# Fitting a nanobody to a helical face of PTS subunit IIA

A helical surface that mixes greasy side chains with polar and charged ones poses a chemical problem. A binder has to cover the hydrocarbon while giving a partner to any polar group it takes away from water. The target here is subunit IIA of a PTS lactose/cellobiose transporter from Bacillota, and the binder is a nanobody.

Target sequence: METETEQHIMGIILHSGEANKKAFAALGEVRKRNFEQARALIKEASKESVQAHKVQTKLMQQEADDQKLEMNLLVVHAQDHLMNSLLTIDLIEELIEVFYELHH

Starting nanobody: QVQLQESGGGLVEAGGSLRLSCLGSGLSSSILQMGWFRQAPGKEREFVASILWSRGLTNYADSVKGRFTISRDNAKNTVYLQMSSLKPEDTAVYYCAGMSWGLRLVWGQGTQVTVSS

A model of the two together, with the target as the first chain:
């Protein structure tokens, strides 16, 4: 049985995973020299991160209302996924521009 | 020990602007996300805006989108809330909050914002 809190925690993980998937797909387009498509995909990856951040903000709001969560380890795991996805997006975004400059 | 100190509140005319600051000290390196909340008299505290500390991603309550901007200066351990096009319904005590790993929260003391018509 999933609680609303567990669904939010899983939402962070799922959106972070989608962000990673789209970011690596963007790097794949760079290998084909499709820089416009690569930039579009990294933008889509960023939208997934915004969704994950929105879910984390809902958890912050729940904690602010003194609804203490007993799922601290699972929350830390989800926060780890989110932080990793942000690093992945930042790194691949830089790689897109580095390879663009190398081809021009 | 993490401590948050808000500043910048005051009285402002409707349509005006005001900039709030939240200075953090202590365990600021453990803070993952900062936020602003507000509470008007007789109402429950409500979310205003949040910012992911490391990457600057932001979220806003619908009631303030397009009028308020949250930002941060990592070097100064400071979060800002730029408020513009202020309305009397924005009158409240504004609180800064920091969220660390595992949803542990720390709060500032609050700063009063009063918007006159």
């Amino acid at each position: 049985m999933e609680t609303e809190t567990e669904q939010h925690i899983m939402g962070i993980i799922l959106h972070s995973g989608e962000a990673n998937k789209k970011a690596f797909a963007a790097l794949g387009e760079v290998r084909k020299r499709n820089f416009e498509q690569a930039r579009a995909l990294i933008k889509e990856a960023s939208k997934e991160s915004v969704q994950a951040h929105k879910v984390q903000t809902k958890l912050m709001q729940q904690e602010a209302d003194d609804q203490k969560l007993e799922m601290n380890l699972l929350v830390v795991h989800a926060q780890d996924h989110l932080m990793n996805s942000l690093l992945t997006i930042d790194l691949i975004e830089e790689l897109i521009e580095v390879f663009y400059e190398l081809h021009h | 020990q993490v401590q948050l100190q808000e500043s910048g509140g005051g009285l402002v005319e409707a349509g005006g602007s005001l900039r709030l600051s939240c200075l953090g000290s202590g365990l600021s390196s453990s803070i993952l996300q900062m936020g602003w909340f507000r509470q008007a008299p007789g109402k429950e505290r409500e979310f205003v805006a949040s910012i992911l500390w490391s990457r600057g991603l932001t979220n806003y309550a619908d009631s303030v989108k397009g009028r308020f901007t949250i930002s941060r200066d990592n070097a100064k351990n400071t979060v800002y809330l730029q408020m513009s096009s202020l309305k009397p319904e924005d009158t409240a005590v504004y609180y800064c909050a920091g969220m660390s790993w595992g949803l542990r929260l720390v709060w500032g003391q609050g700063t009063q914002v009063t918007v006159s018509s």

Nothing here comes from an experiment: structures and effects on binding are all computed. Each design is made from, and compared with, the best so far, called the template. Replacements are always in the nanobody, whose residues are numbered sequentially rather than by an antibody scheme.

## L52F and L57R

Problem: What do a ring and a positive charge do in CDR2?

Solution: Predicted affinity holds steady. F52 keeps leucine's contacts with the target's H53 and L86 and adds M83. R57 leaves target S49 and H53 for L86 and a salt bridge to D90. CDR1 loses contacts, which may offset these gains.

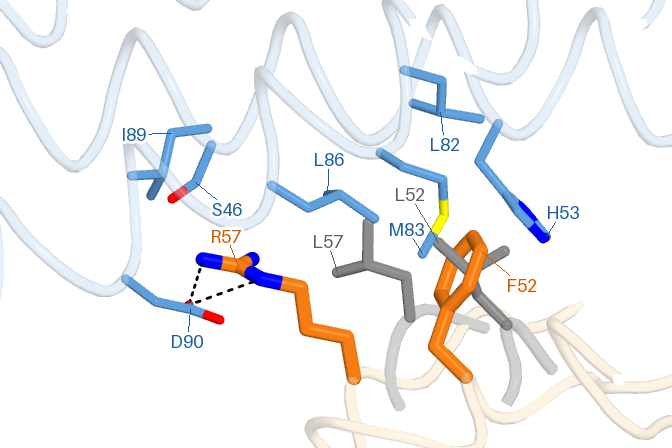
L52F and L57R near target H53, M83, L86 and D90, with old side chains gray, new ones orange and target residues blue. Throughout, dashed lines are the polar contacts of just the one model drawn; some don't hold up in repeat predictions, and the text doesn't count them.

## G35A and S100V

Problem: Is there room to enlarge two small residues?

Solution: The design ranks worse. G35 and S100 only graze the target's M60 and Q79, respectively, and the variant has no reliable pose to explain the loss.

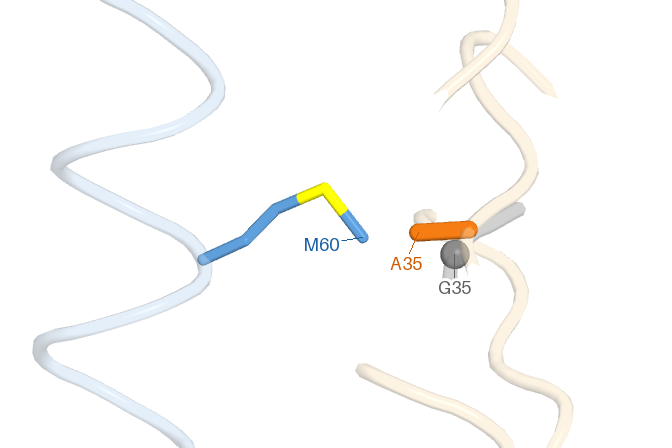
G35A beside target M60.

## S54A and G102S

Problem: What happens when CDR2 loses a hydroxyl and CDR3 gains one?

Solution: The ranking hardly moves. Position 54 still brushes the target's M83. S102 gives up glycine's backbone hydrogen bond to target Q79 and skims M71, while the nanobody's R104 gains a possibly compensating salt bridge to target E63.

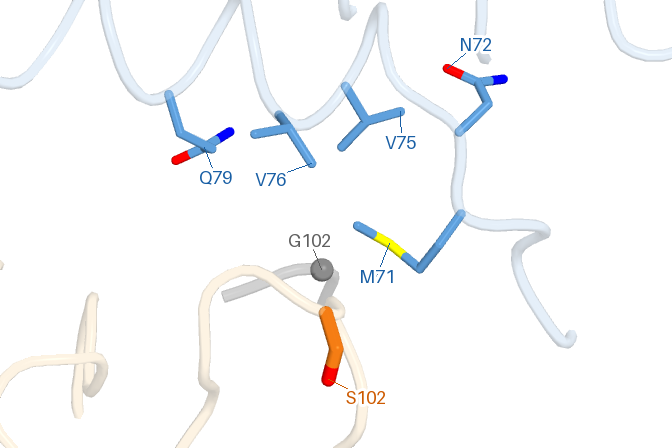
G102S near target M71, V75 and Q79.

## R55W and M99I

Problem: How do a large ring in CDR2 and a branched side chain in CDR3 fare?

Solution: Predicted affinity falls sharply. In the template, R55 lies on the target's L86 and pairs with D90, while M99 rests on target Q56 and M60. The variant cannot be placed with confidence, so the cause is unclear.

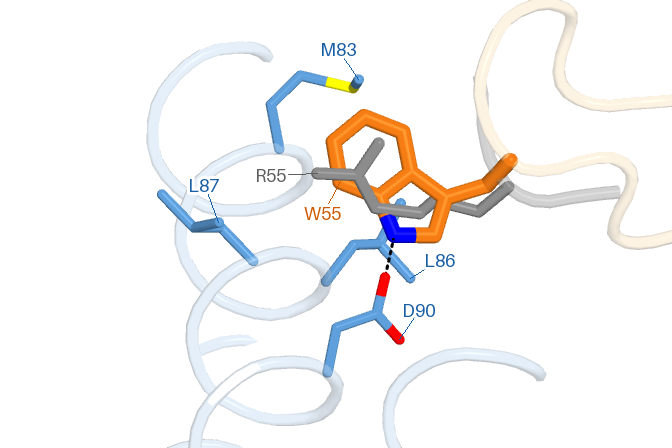
R55W near target M83, L86, L87 and D90.

## Q33E and S100D

Problem: What do acids in CDR1 and CDR3 bring?

Solution: The replacements are computed to be roughly neutral. Like glutamine, E33 hydrogen-bonds to the target's H53, Q56 and T57, though its packing shifts from M60 to H53. D100 loses serine's faint touch on target Q79 and finds no steady partner.

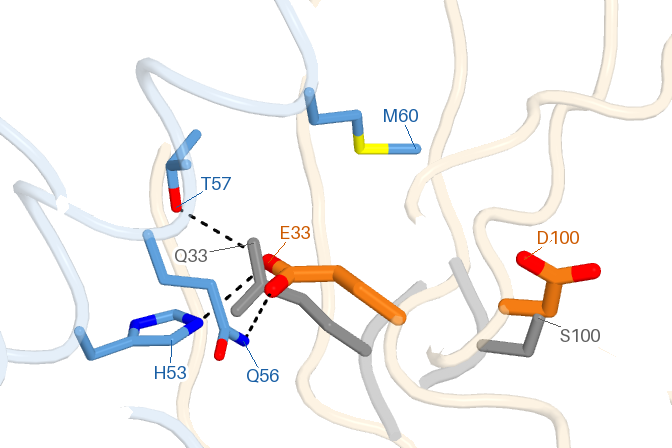
Q33E and S100D, with target H53, Q56, T57 and M60.

## G35K and L105P

Problem: How does the interface respond to lysine in CDR1 and proline in CDR3?

Solution: Predicted affinity decreases. The template's L105 covers the target's M60, E63 and A64, and G35 lies at the edge of M60. Proline might distort the loop, or lysine might crowd it, but no trustworthy pose tests either idea.

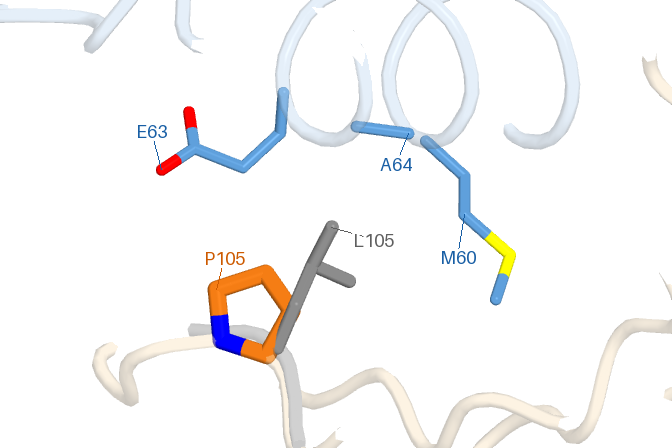
L105P laid onto the earlier design's pose, near target M60, E63 and A64.

## L52F and R55K

Problem: What if phenylalanine at 52 is paired with a different base at 55?

Solution: Predicted affinity is essentially unchanged. F52 stays on the target's H53 and trades L86 for Q56. K55 reproduces arginine's packing on target L86 and its salt bridge to D90, so the two bases appear interchangeable.

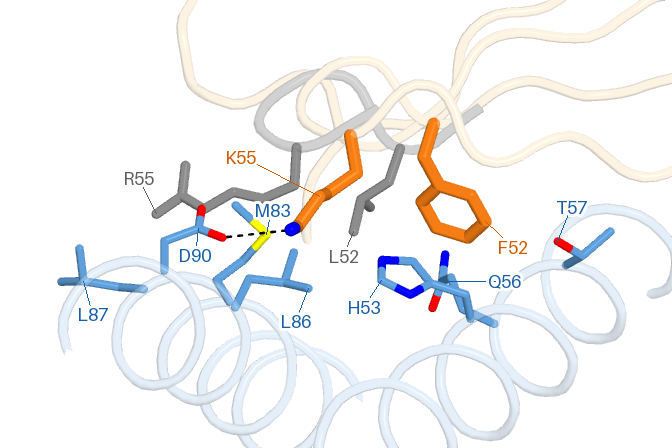
L52F and R55K near target H53, Q56, L86 and D90.

## R55Y and W101F

Problem: What follows from adding a ring at 55 and shrinking the one at 101?

Solution: Predicted affinity rises, and this design becomes the template. Y55 gives up the salt bridge to the target's D90 but spreads from L86 onto M83 and L87, a greasy patch that plausibly suits its ring. F101 keeps target Q79 and M83 while releasing V76 and D80. Either replacement could be responsible.

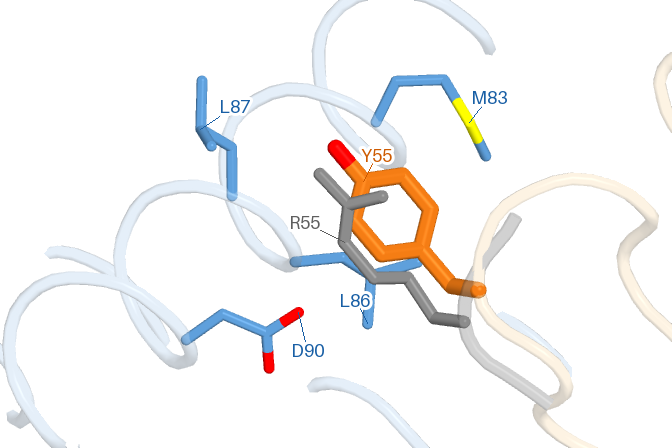
R55Y near target M83, L86, L87 and D90.

## L57S and F101T

Problem: Can small hydroxyl side chains stand in for hydrophobic ones?

Solution: The modelled interface deteriorates. S57 gains a hydrogen bond to the target's H53 but loses leucine's contact with V50. T101 barely reaches target Q79 and leaves M83. The lost packing probably outweighs the new bond.

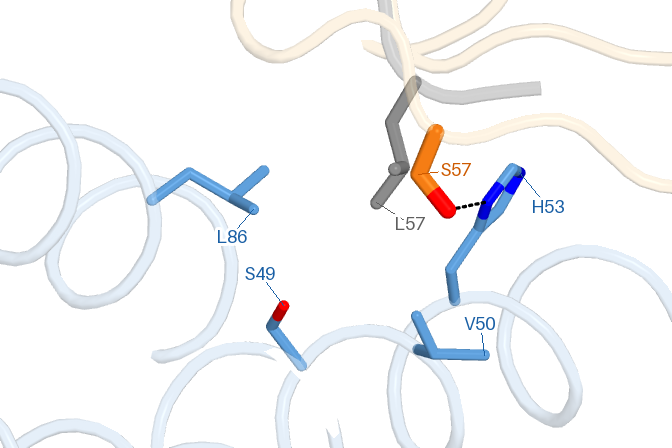
L57S near target S49, V50, H53 and L86.

## L52I and L103V

Problem: Does the exact shape of these two leucines matter?

Solution: The design ranks level with the template. I52 still sits against the target's H53 and M83, and V103 against its L69 and V75. Similar hydrocarbons seem to do the same job.

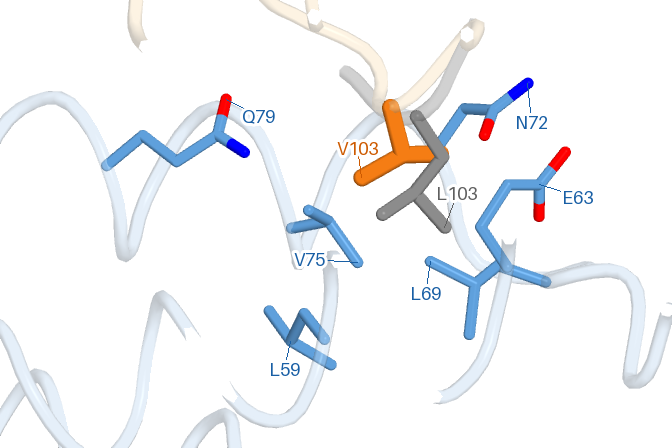
L103V near target E63, L69 and V75.

## L52V and G102Q

Problem: What comes of shortening 52 and lengthening 102?

Solution: The combination is computed to be unfavorable. V52 preserves the contacts with the target's H53 and M83. Q102 packs against target M71 but loses the backbone bond to Q79. Serine lost that bond too without a net penalty, so the bond alone is an incomplete explanation.

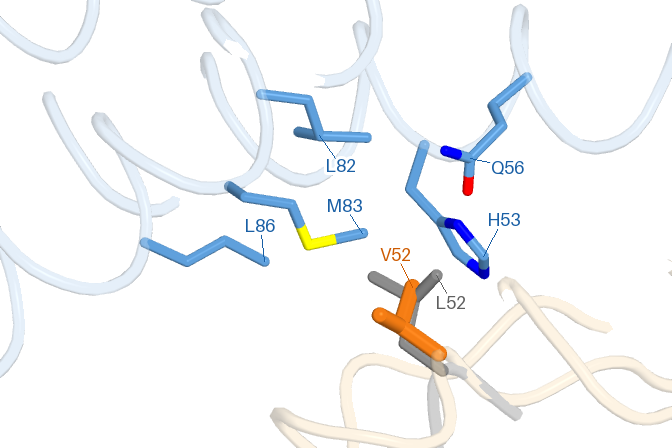
L52V near target H53, M83 and L86.

## S50L and L105I

Problem: How do leucine at 50 and isoleucine at 105 fit?

Solution: Predicted affinity decreases steeply. Leucine cannot make the hydrogen bond from S50 to the target's T57, and isoleucine reshapes a side chain that lay on target M60, E63 and A64. Both are plausible costs, but the variant's pose is too uncertain to tell.

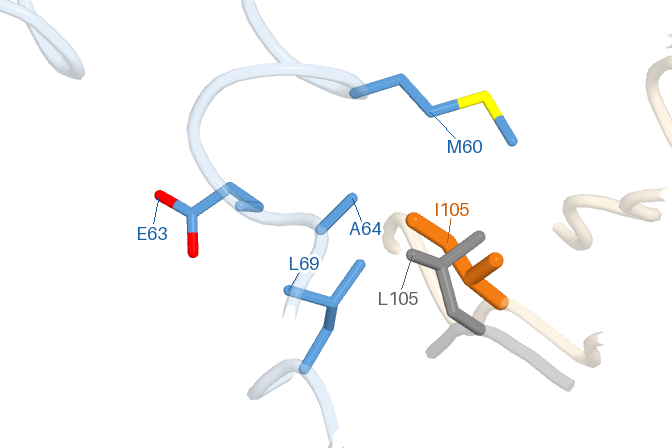
L105I near target M60, E63 and A64.

## S50D and M99Q

Problem: What do an acid at 50 and an amide at 99 contribute?

Solution: The modelled interface improves, making this the new template. D50 keeps serine's hydrogen bond to the target's T57, adds one to H53, and packs against T57 and M60. Q99 exchanges methionine's packing on target M60 and E63 for a hydrogen bond to Q56. The nanobody's N59 loses hold of target H53 and K54, yet the pair seems to match this polar stretch better.

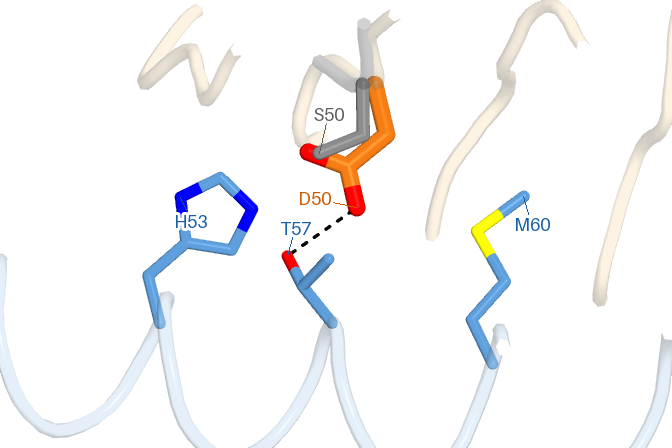
S50D near target H53, T57 and M60.

## L32Y and R104K

Problem: What changes with a ring in CDR1 and lysine in CDR3?

Solution: Predicted affinity falls. Y32 touches the same target residues as leucine: Q56, Q79 and M83. K104 fails to keep arginine's salt bridge to target E63, and the nanobody's D50 and F101 slip off target M60 and M83, respectively. Any of these losses could contribute.

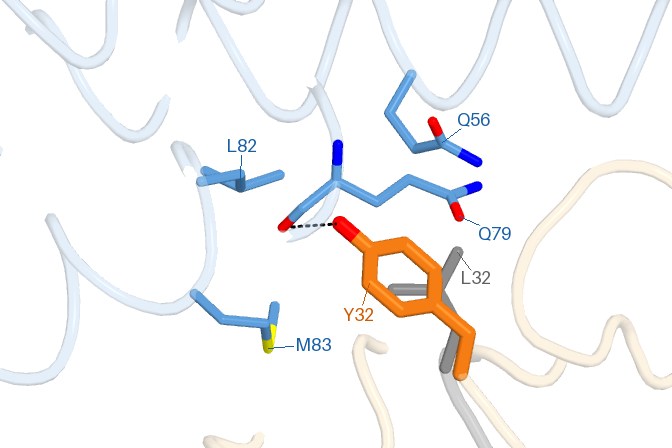
L32Y near target Q56, Q79 and M83.

## N59E and F101T

Problem: How does threonine at 101 fare alongside an acid at 59?

Solution: This design ranks worse. E59 lies against the target's H53, K54 and T57 but drops asparagine's hydrogen bond to T57. T101 again abandons target M83. Two losing designs share this threonine, which suggests, without proving, that the ring matters.

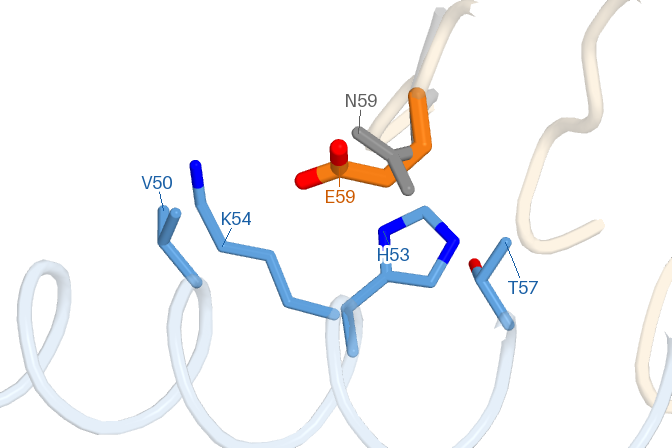
N59E near target H53, K54 and T57.

## Y55H and L103G

Problem: What do a smaller ring at 55 and no side chain at 103 do?

Solution: Predicted affinity increases, and the template takes on both replacements. H55 releases the target's M83 and L87, stays on L86, and turns tyrosine's packing against D90 into a hydrogen bond. Histidine may suit this boundary between grease and acid. L103 only skims target M71 in the outgoing template, so glycine probably sacrifices little. The nanobody's K65 now sits near a like charge, target K54.

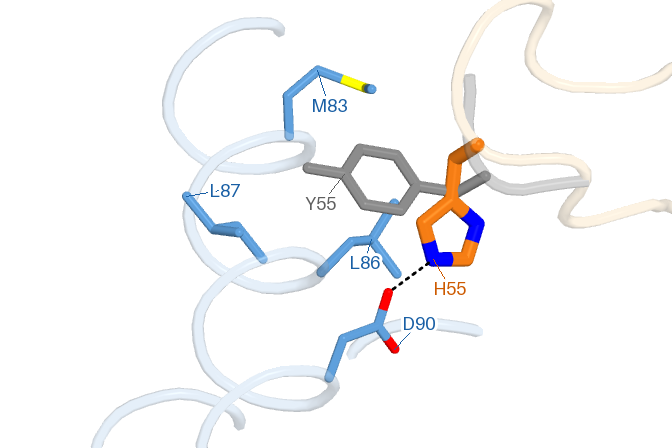
Y55H near target M83, L86, L87 and D90.

## Q33S and D50Y

Problem: Can 33 shrink while 50 grows?

Solution: The pair is computed to be strongly unfavorable. In the template, Q33 and D50 both hydrogen-bond to the target's H53 and touch M60, and D50 also bonds to T57. No dependable pose emerges, though tyrosine, like leucine earlier, may be too bulky at 50.

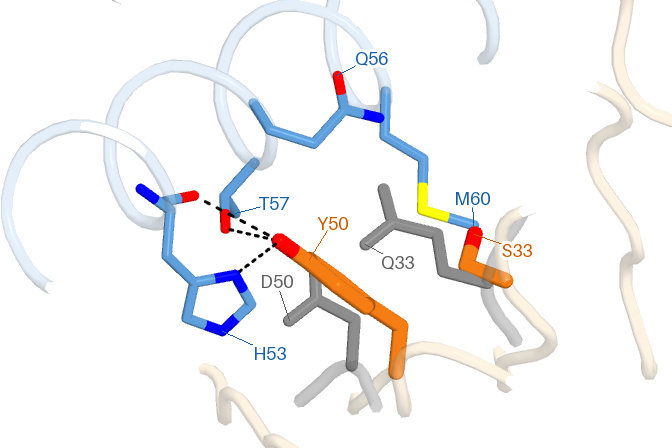
D50Y and Q33S near target H53, Q56, T57 and M60.

## F101L and G102M

Problem: How do aliphatic side chains serve at the tip of CDR3?

Solution: The modelled interface deteriorates markedly. L101 holds the target's Q79 but loses M83. M102 forfeits the backbone bond to Q79 and only brushes target M71. The nanobody's Q99 also loses its bond to target Q56, so the damage may extend along the loop.

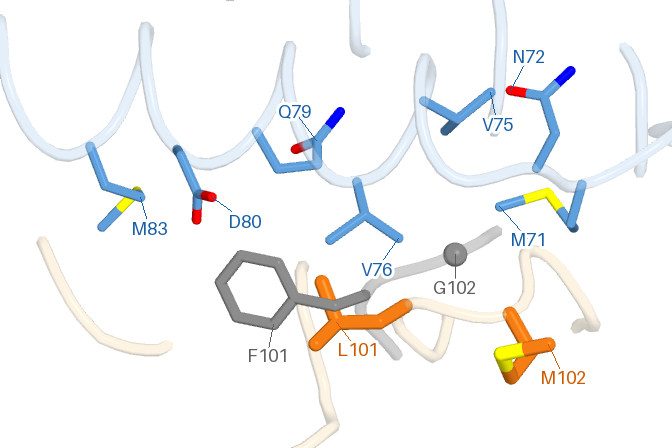
F101L and G102M near target M71, Q79 and M83.

## F101Y and G103Q

Problem: What do a hydroxyl at 101 and an amide at 103 add?

Solution: The design ranks far worse. Y101 keeps the target's Q79 and M83, reaches V76 and D80, and hydrogen-bonds to D80. Q103 swaps glycine's faint contacts for a light touch on target M71, while the nanobody's L52 leaves target M83. The contacts do not account for so large a drop.

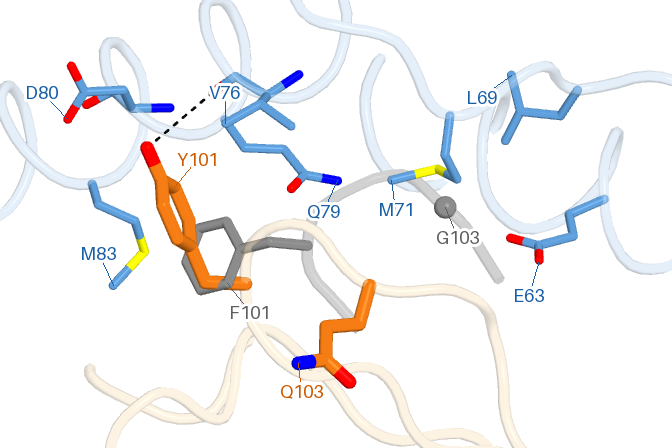
F101Y and G103Q near target M71, V76, Q79, D80 and M83.

## What this target wants from a binder

The best design is the template made with Y55H and L103G. Relative to the start, it carries S50D, R55H, M99Q, W101F and L103G. It ranks far better, with moderate confidence in its predicted interface.

Final nanobody: QVQLQESGGGLVEAGGSLRLSCLGSGLSSSILQMGWFRQAPGKEREFVADILWSHGLTNYADSVKGRFTISRDNAKNTVYLQMSSLKPEDTAVYYCAGQSFGGRLVWGQGTQVTVSS

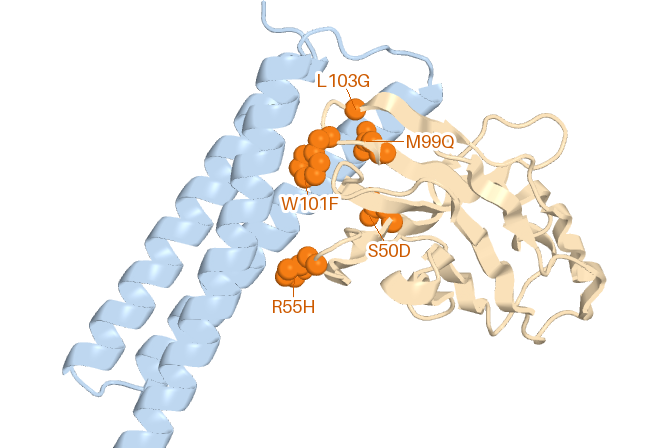
The final complex, target pale blue and nanobody pale orange, with side chains that differ from the start as orange spheres.

Every design changes two positions, so preferences for single residues are inferences. The predictions favor hydrogen-bonding side chains facing the target's H53, Q56 and T57, supplied by the nanobody's Q33, D50, N59 and Q99. At 55 they favor histidine, which both covers target L86 and bonds to D90.

Around this polar center they favor hydrophobic cover. The nanobody's L32, L52 and F101 meet target M83, and its L57 lies on target V50 and L86. Its F37, L105 and W107 enclose the target's M60 and A64 patch, with framework F47 on target T57 and Q61. Glycine at 102 offers a backbone bond to target Q79, and 103 appears to need no side chain.

The predictions discourage bulk at 50, tryptophan at 55, isoleucine at 99, threonine, leucine or tyrosine in place of F101, long side chains at 102, glutamine at 103, and replacing G35 or L105. Extra contacts alone are no guarantee of higher predicted affinity.